Our target was a bacterial protein annotated as containing a phytochrome chromophore attachment site domain. The site was a patch of helices and loops, with hydrophobic side chains set among polar and charged ones, and the binder was a nanobody.

Here is the target's sequence: MVQTLHSLVSSLAIAQNESELRSRFMDCARELFEAETWGWKSLNDRFEIVDCELQGVSNTILKHYQEVGCDRDPLMRFAIEHHTPVHEQIIFTSEQWQCSLIYQHVFSRYHIEHIAIAPIIGNGRLLGKMYVART

And here is the starting nanobody: EVQLVESGGGVVQPGGSLRLSCAASGSSVSDGLTAWYRQAPGKQRELVALINQDLLIISADSVKGRFTISRVNAKDTVYLQMNSLRPEDTALYYCYMFKVGPYDVDDYWGQGTLVTVSS

A model of the two together, with the target as the first chain:
Amino acid sequence: MVQTLHSLVSSLAIAQNESELRSRFMDCARELFEAETWGWKSLNDRFEIVDCELQGVSNTILKHYQEVGCDRDPLMRFAIEHHTPVHEQIIFTSEQWQCSLIYQHVFSRYHIEHIAIAPIIGNGRLLGKMYVART
Amino acid sequence: EVQLVESGGGVVQPGGSLRLSCAASGSSVSDGLTAWYRQAPGKQRELVALINQDLLIISADSVKGRFTISRVNAKDTVYLQMNSLRPEDTALYYCYMFKVGPYDVDDYWGQGTLVTVSS
Repeated sequence: MVQTLHSLVSSLAIAQNESELRSRFMDCARELFEAETWGWKSLNDRFEIVDCELQGVSNTILKHYQEVGCDRDPLMRFAIEHHTPVHEQIIFTSEQWQCSLIYQHVFSRYHIEHIAIAPIIGNGRLLGKMYVART
Repeated sequence: EVQLVESGGGVVQPGGSLRLSCAASGSSVSDGLTAWYRQAPGKQRELVALINQDLLIISADSVKGRFTISRVNAKDTVYLQMNSLRPEDTALYYCYMFKVGPYDVDDYWGQGTLVTVSS
């Protein structure tokens, strides 16, 4: 999952614009990653979310995620700080994952057992985030 | 208090080898993800290689086949064996540890060890 996501981001970084990459990702994620849930978040220059597109999950997941906060999401923190795709098995053991706040408060409520994320970086700036997830 | 101390950097000719060491205190190297990062002057810091709690290894494409990360738990030490060194490998090399808990994360950086590859 993460290696495929990393390859996608690397290959489609040649894409002519972020909108083209987003459209291809949202159209193809089920087949490319065997994803059951996927999404895209776009950020402005102040790093505020300006758009979010989700498939395969209720939008209420965004509310529960906000209650935890991105500072308490180790996957997000690792991916953004190191400009690299990450899945939960890279930074957690299975026991650590299942005991984590982000899993218990957010992902387990939506039957998400596995998740990978990738930051989208343009000219050294964080432009957005991609997500793929499954049971 | 977790502390990471790198050693083994130096000056070497192209094609040479170096072995970097990162000694951990205040935490076992098996309790978290450990990695080597490097930063060349005027460039962004980049991942070289990581090894996680389950011995999963990920390396940057630019160093695959030349650099090997390893971990010796009994010594609380992570190593980077660097072979076939090139001038573009010149950088300050940092040891890094990322630990996850149930409620937050902690990360730790070493001070860095300088590797210079020049003829």

Residues are numbered sequentially along each chain, not by an antibody scheme. Structures and outcomes alike were computed, with binding judged from predicted complexes and never measured.

At the start, the nanobody's CDR1 and CDR2 loops gathered around the target's Ile90, CDR3 lay across Pro74, Phe78 and Ile91, and the framework met His82. Each design made its replacements in the best nanobody so far, which I'll call the template.

We began in CDR2. Carrying isoleucine in place of Gln53 and leucine in place of Ile58, the predicted complex appeared less stable than the template's. Gln53 had hydrogen-bonded to the target's Gln96 and Ile91 backbone, and Ile58 had rested on Ile90. An isoleucine side chain cannot make such bonds, which may have mattered, but the model could not place this design reliably. The template stayed.

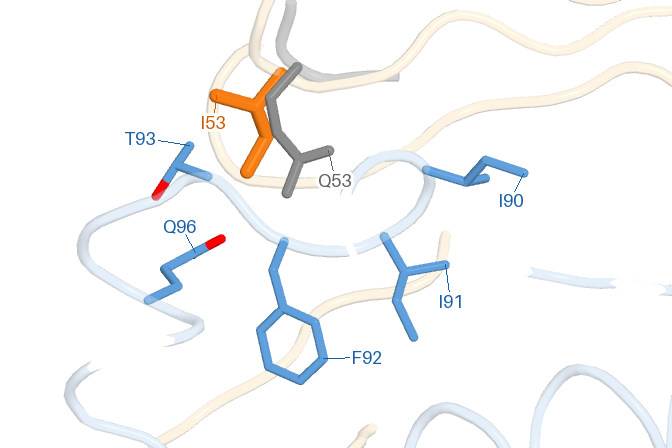
Isoleucine in place of Gln53 near the target's Ile91 and Gln96, with the old side chain gray, the new one orange and target residues blue. The close-ups each come from a single predicted structure, whose polar contacts are dashed; the text goes by what most predictions agree on, which may be fewer bonds.

Arginine in place of Ile58, with tyrosine in place of Phe98 in CDR3, greatly strengthened predicted binding. Arg58 traded contact with the target's Ile90 for a hydrogen bond to the Pro85 backbone, while the nanobody's Leu50 settled against Ile90. Tyr98 kept its ring on the target's Phe78 and Ile91 and added a hydrogen bond to the Pro74 backbone. Both replacements plausibly satisfied exposed backbone groups, though I couldn't divide the credit. This became the template.

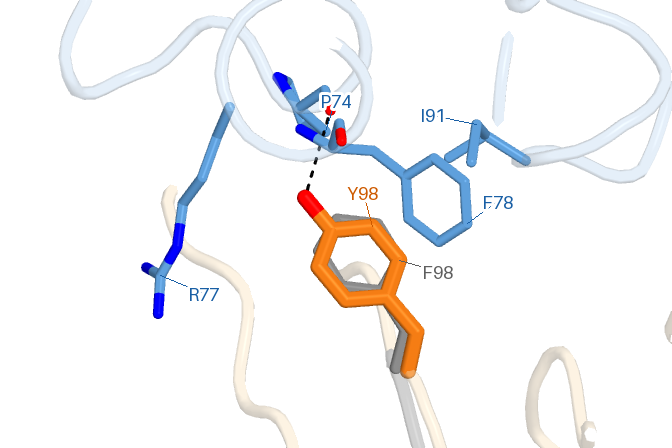
Tyrosine in place of Phe98, with the target's Pro74, Arg77, Phe78 and Ile91.

If I had to sum up the prediction for tyrosine in place of Pro102 and alanine in place of Val105, both in CDR3, the word would be better. Tyr102 preserved proline's backbone hydrogen bond with the target's Leu101 and laid its ring along Cys99, Ser100 and Leu101. Where valine had leaned on the target's Arg77, Ala105 touched Pro74 and hydrogen-bonded to Arg77 through its backbone. Perhaps the smaller residue let the loop sit closer. Both were carried forward.

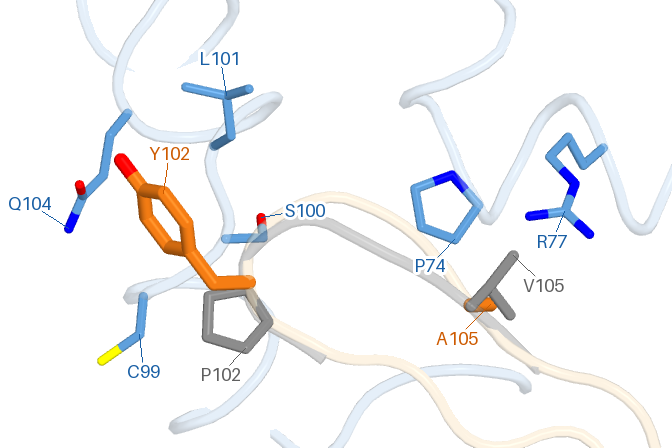
Tyrosine in place of Pro102 and alanine in place of Val105, with the target's Pro74, Arg77 and Cys99 to Leu101.

The design with arginine in place of Gln53 and lysine in place of Tyr103, in CDR3, was predicted to bind worse. Arg53 still reached the target's Thr93 and Gln96 but lost the bond to the Ile91 backbone. Lys103 stayed on Leu101, as tyrosine had, yet brought a positive charge near the target's Arg72. The lost bond or the repulsion could have been responsible, and we kept the template.

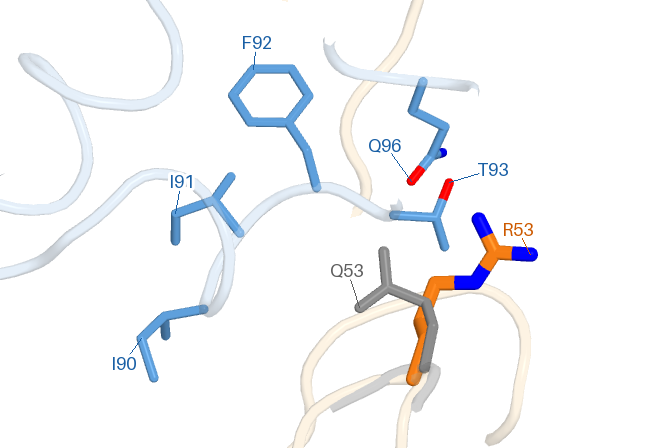
Arginine in place of Gln53, with the target's Ile90 to Thr93 and Gln96.

With histidine in place of Leu33 in CDR1 and tryptophan in place of Tyr103, the nanobody was a far weaker binder in the prediction. Leu33 had nestled against the target's Phe78 and Ile90, and Tyr103 against Leu101. A polar histidine may have suited that greasy patch poorly, but no dependable arrangement of the complex emerged to tell us. Neither replacement was kept.

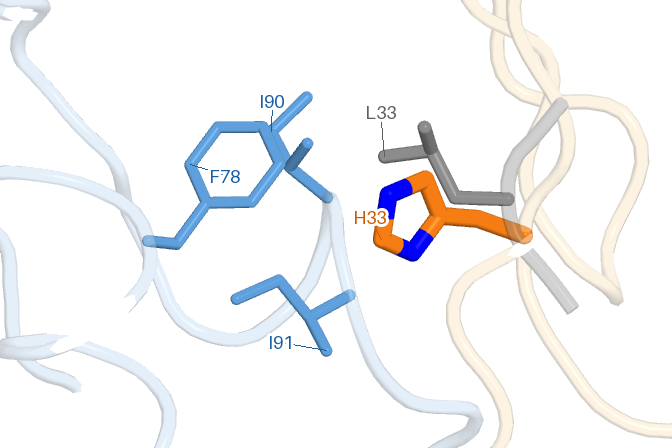
Histidine in place of Leu33, with the target's Phe78, Ile90 and Ile91.

Carrying leucine in place of Asp104 and asparagine in place of Asp107, both in CDR3, the modelled complex looked less stable. Asp104 had only grazed the target, whereas leucine lay against Arg72. Asn107 turned an awkward approach to the target's negative Glu81 into a hydrogen bond. Those contacts hardly explained the decline, although the nanobody gave up negative charges near the target's arginines and its Arg58 lost a bond to Thr84. The template stood.

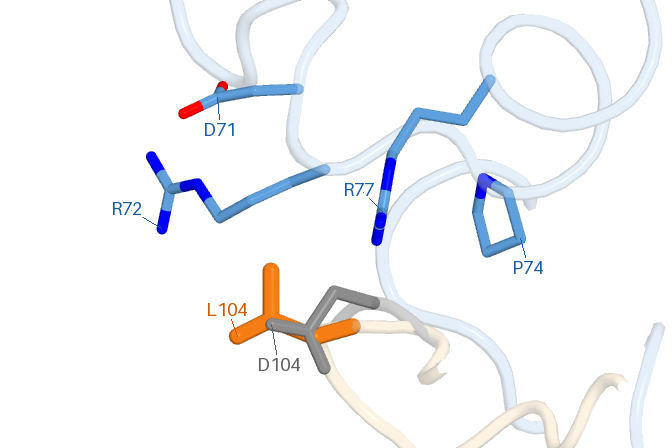
Leucine in place of Asp104, with the target's Asp71, Arg72, Pro74 and Arg77.

Leucine in place of Asp54 in CDR2, glutamate in place of Tyr103 and isoleucine in place of Ala105 together weakened predicted binding. Leu54 firmed up a faint contact with the target's Thr93, and Glu103 stayed on Leu101 while forming a salt bridge with Arg72. Ile105 spread over the target's Arg72, Pro74 and Arg77 but lost the backbone bond to Arg77. Its bulk may have shifted the loop, since the nanobody's Tyr102 and Val100 also left Cys99 and Gln96. We set these aside.

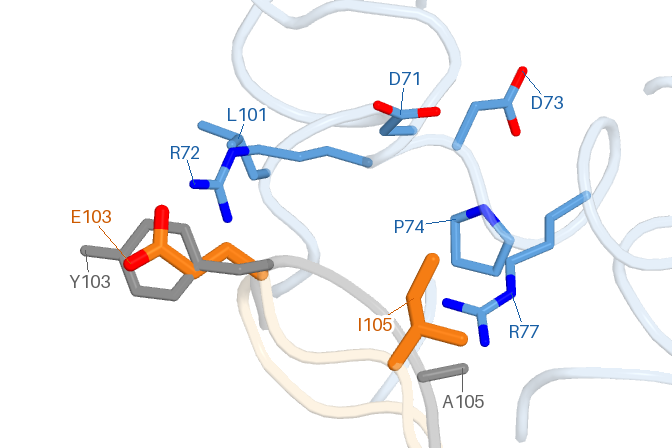
Isoleucine in place of Ala105 and glutamate in place of Tyr103, with the target's Asp71 to Pro74, Arg77 and Leu101.

For threonine in place of Leu50 and methionine in place of Gln53, both in CDR2, my word for the prediction would be worse. The shorter Thr50 no longer reached the target's Ile90, though the nanobody's Arg58 now did. Met53 lay along the target's Ile91, Phe92 and Thr93 without glutamine's hydrogen bonds. The added packing apparently failed to repay those losses, so the template remained.

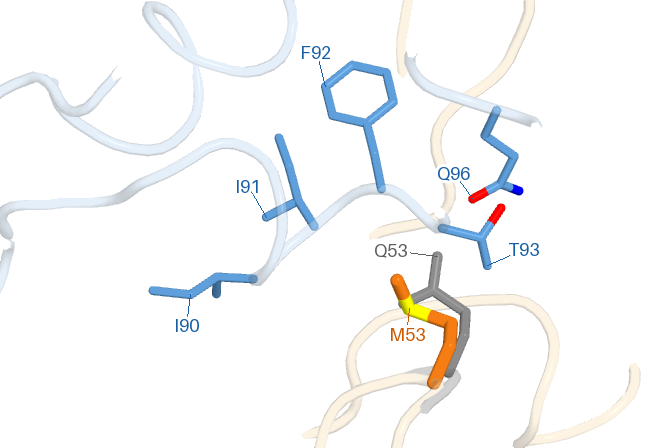
Methionine in place of Gln53, with the target's Ile90 to Thr93 and Gln96.

The design with phenylalanine in place of Leu33 and aspartate in place of Tyr96, in CDR3, came out with no real predicted gain or loss. Phe33 held the target's Phe78 and Ile90 and extended to Ile91. Asp96 all but abandoned His82, which tyrosine had both leaned on and hydrogen-bonded, while the nanobody's Asp107 picked up a bond to that histidine. Gains and losses may have cancelled, and the template was unchanged.

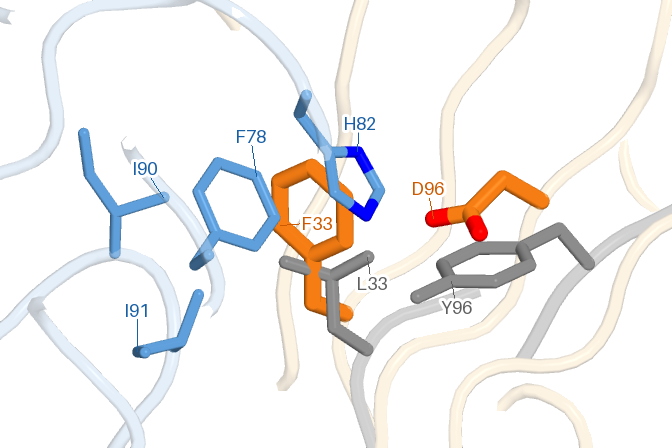
Phenylalanine in place of Leu33 and aspartate in place of Tyr96, with the target's Phe78, His82, Ile90 and Ile91.

With arginine in place of Tyr96 and valine in place of Ala105, the nanobody was expected to be a far weaker binder. Arg96 left the target's His82 for a salt bridge with Glu81. Val105 still touched Pro74 but lost the backbone bond to Arg77, and the nanobody's Tyr98 stopped packing against Pro74. Losing the tyrosine had just been tolerated in other company, so I suspected the arginine itself, the bulk at 105, or both. We kept neither.

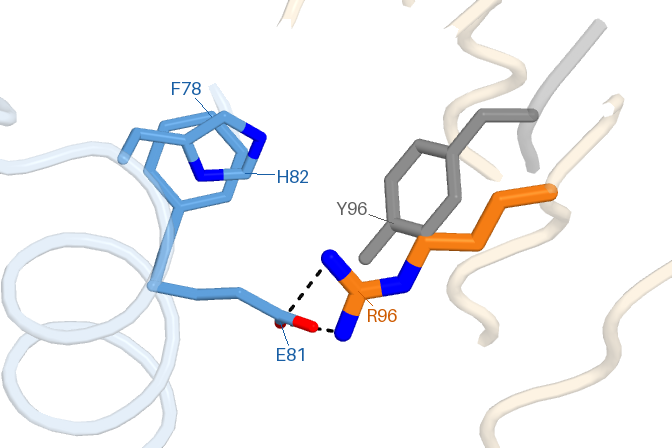
Arginine in place of Tyr96, with the target's Phe78, Glu81 and His82.

Carrying serine in place of Asn52 and threonine in place of Asp54, the predicted complex appeared about as stable as the template's. Ser52 rested on the target's Ile90, giving up asparagine's bonds to the Gln89 and Ile90 backbone. Thr54, like aspartate, only brushed the surface, and the nanobody's Leu56 gained contact with Gln89. Those hydrogen bonds seemed dispensable, but the template stayed.

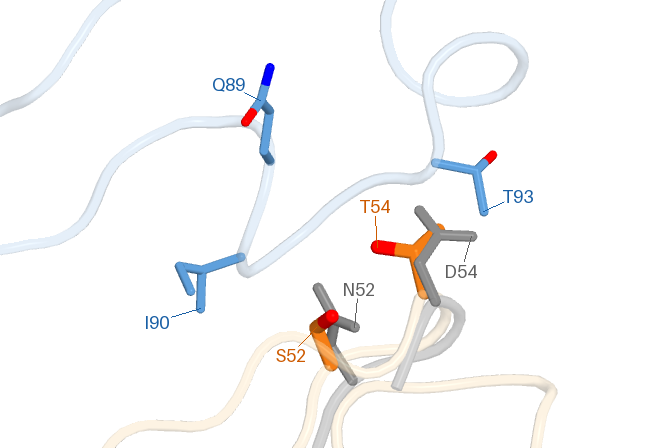
Serine in place of Asn52 and threonine in place of Asp54, with the target's Gln89, Ile90 and Thr93.

Arginine in place of Ser28 in CDR1, alanine in place of Asn52 and aspartate in place of Tyr103 strengthened predicted binding. Position 28 made no lasting contact before or after, and Ala52 exchanged hydrogen bonds for packing on the target's Ile90. Asp103 retained Leu101 and formed a salt bridge with the target's Arg72. That pairing was an appealing explanation, though glutamate had made it too, in a design that fared worse. All three replacements entered the template.

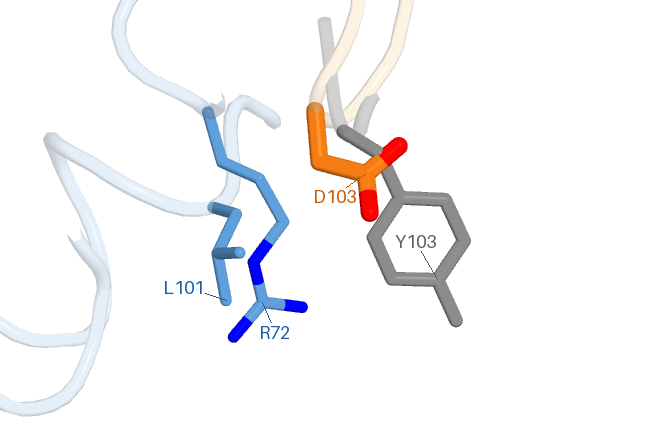
Aspartate in place of Tyr103, with the target's Arg72 and Leu101.

In a word, the prediction for isoleucine in place of Val100 and arginine in place of Asp104, both in CDR3, was worse. Ile100 covered the same target residues as valine, Pro74, Ile91 and Phe92, and position 104 still only skimmed Pro74. The contacts didn't explain this one, though crowding or a positive charge near the target's arginines might have. The template held.

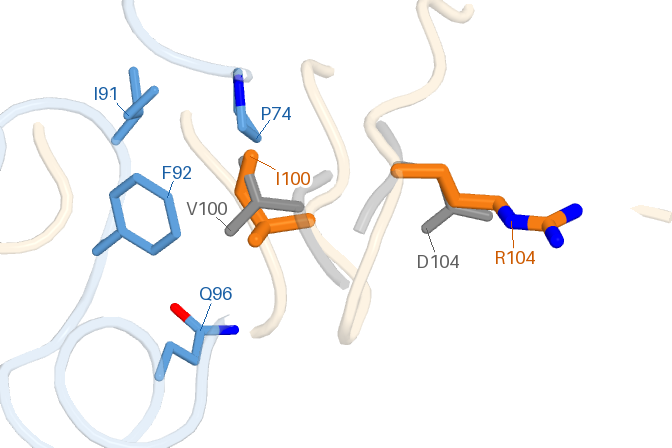
Isoleucine in place of Val100 and arginine in place of Asp104, with the target's Pro74, Ile91, Phe92 and Gln96.

The design with alanine in place of Asp31 in CDR1 and tyrosine in place of Asp103 was computed to bind worse. Ala31 gained a backbone bond to the target's Gln96, where aspartate had made no stable contact. Tyr103 lost the salt bridge and scarcely met the target's Arg72 or Leu101. This supported a role for Asp103 without isolating it, especially as CDR2's contacts around Ile90 also shifted. We stayed with the template.

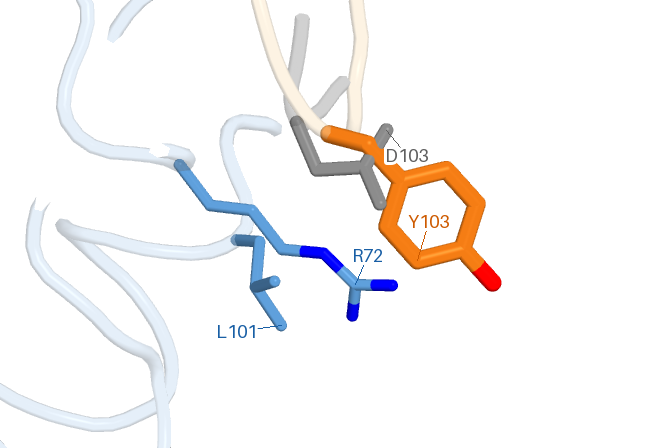
Tyrosine in place of Asp103, with the target's Arg72 and Leu101.

With threonine in place of Asp54 and isoleucine in place of Leu56, both in CDR2, the nanobody was about as effective a predicted binder as the template. Thr54 exchanged glancing contacts for a hydrogen bond to the target's Gln89 backbone, and Ile56 kept Ile90 while adding Gln89. This edge seemed tolerant of modest changes, and neither was adopted.

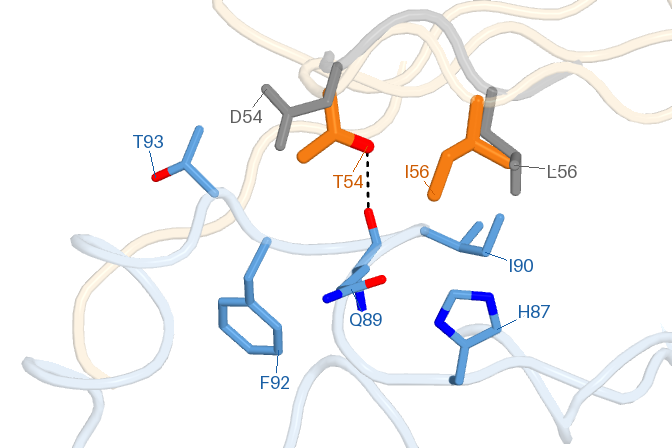
Isoleucine in place of Leu56 and threonine in place of Asp54, with the target's His87, Gln89, Ile90, Phe92 and Thr93.

The best design overall therefore carried Arg28, Ala52, Arg58, Tyr98, Tyr102, Asp103 and Ala105. Its interface was modelled with confidence, and it was predicted to bind far better than the starting nanobody.

Here is its sequence: EVQLVESGGGVVQPGGSLRLSCAASGSRVSDGLTAWYRQAPGKQRELVALIAQDLLIRSADSVKGRFTISRVNAKDTVYLQMNSLRPEDTALYYCYMYKVGYDDADDYWGQGTLVTVSS

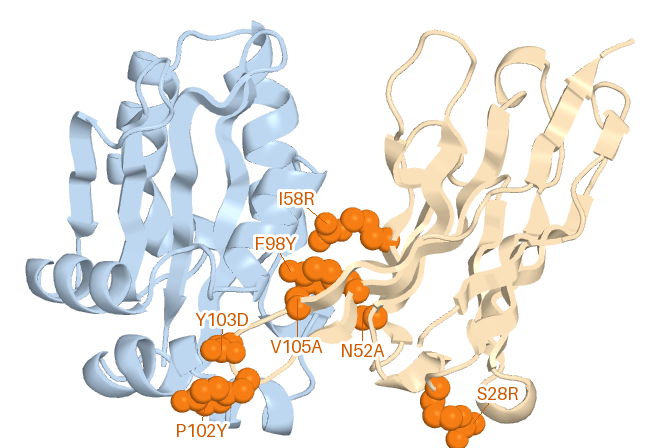
The whole final complex, with the target pale blue, the nanobody pale orange and side chains that differ from the start as orange spheres.

So what did this target want? With the caution that replacements always came in groups, the predictions favored hydrophobic cover over its Pro74, Phe78, Ile90 and Ile91, supplied by the nanobody's Leu33, Leu50, Leu56, Val100 and the ring of Tyr98. They favored hydrogen bonds to the target's backbone from the nanobody's Gln53, Arg58 and Tyr98, an aromatic residue at 102 along the target's Leu101, and a small one at 105. Aspartates at 103 and 107 faced the target's Arg72 and Arg77, while the nanobody's Tyr37 and Tyr96 held His82.

The predictions allowed some latitude at nanobody positions 52, 54 and 56. They argued against giving up Gln53, putting polar residues at 33 or 50, adding bulk at 105, or placing positive charges at 96, 103 or 104. And they repeatedly declined to reward a new contact or salt bridge when it came at the expense of those already holding the interface together.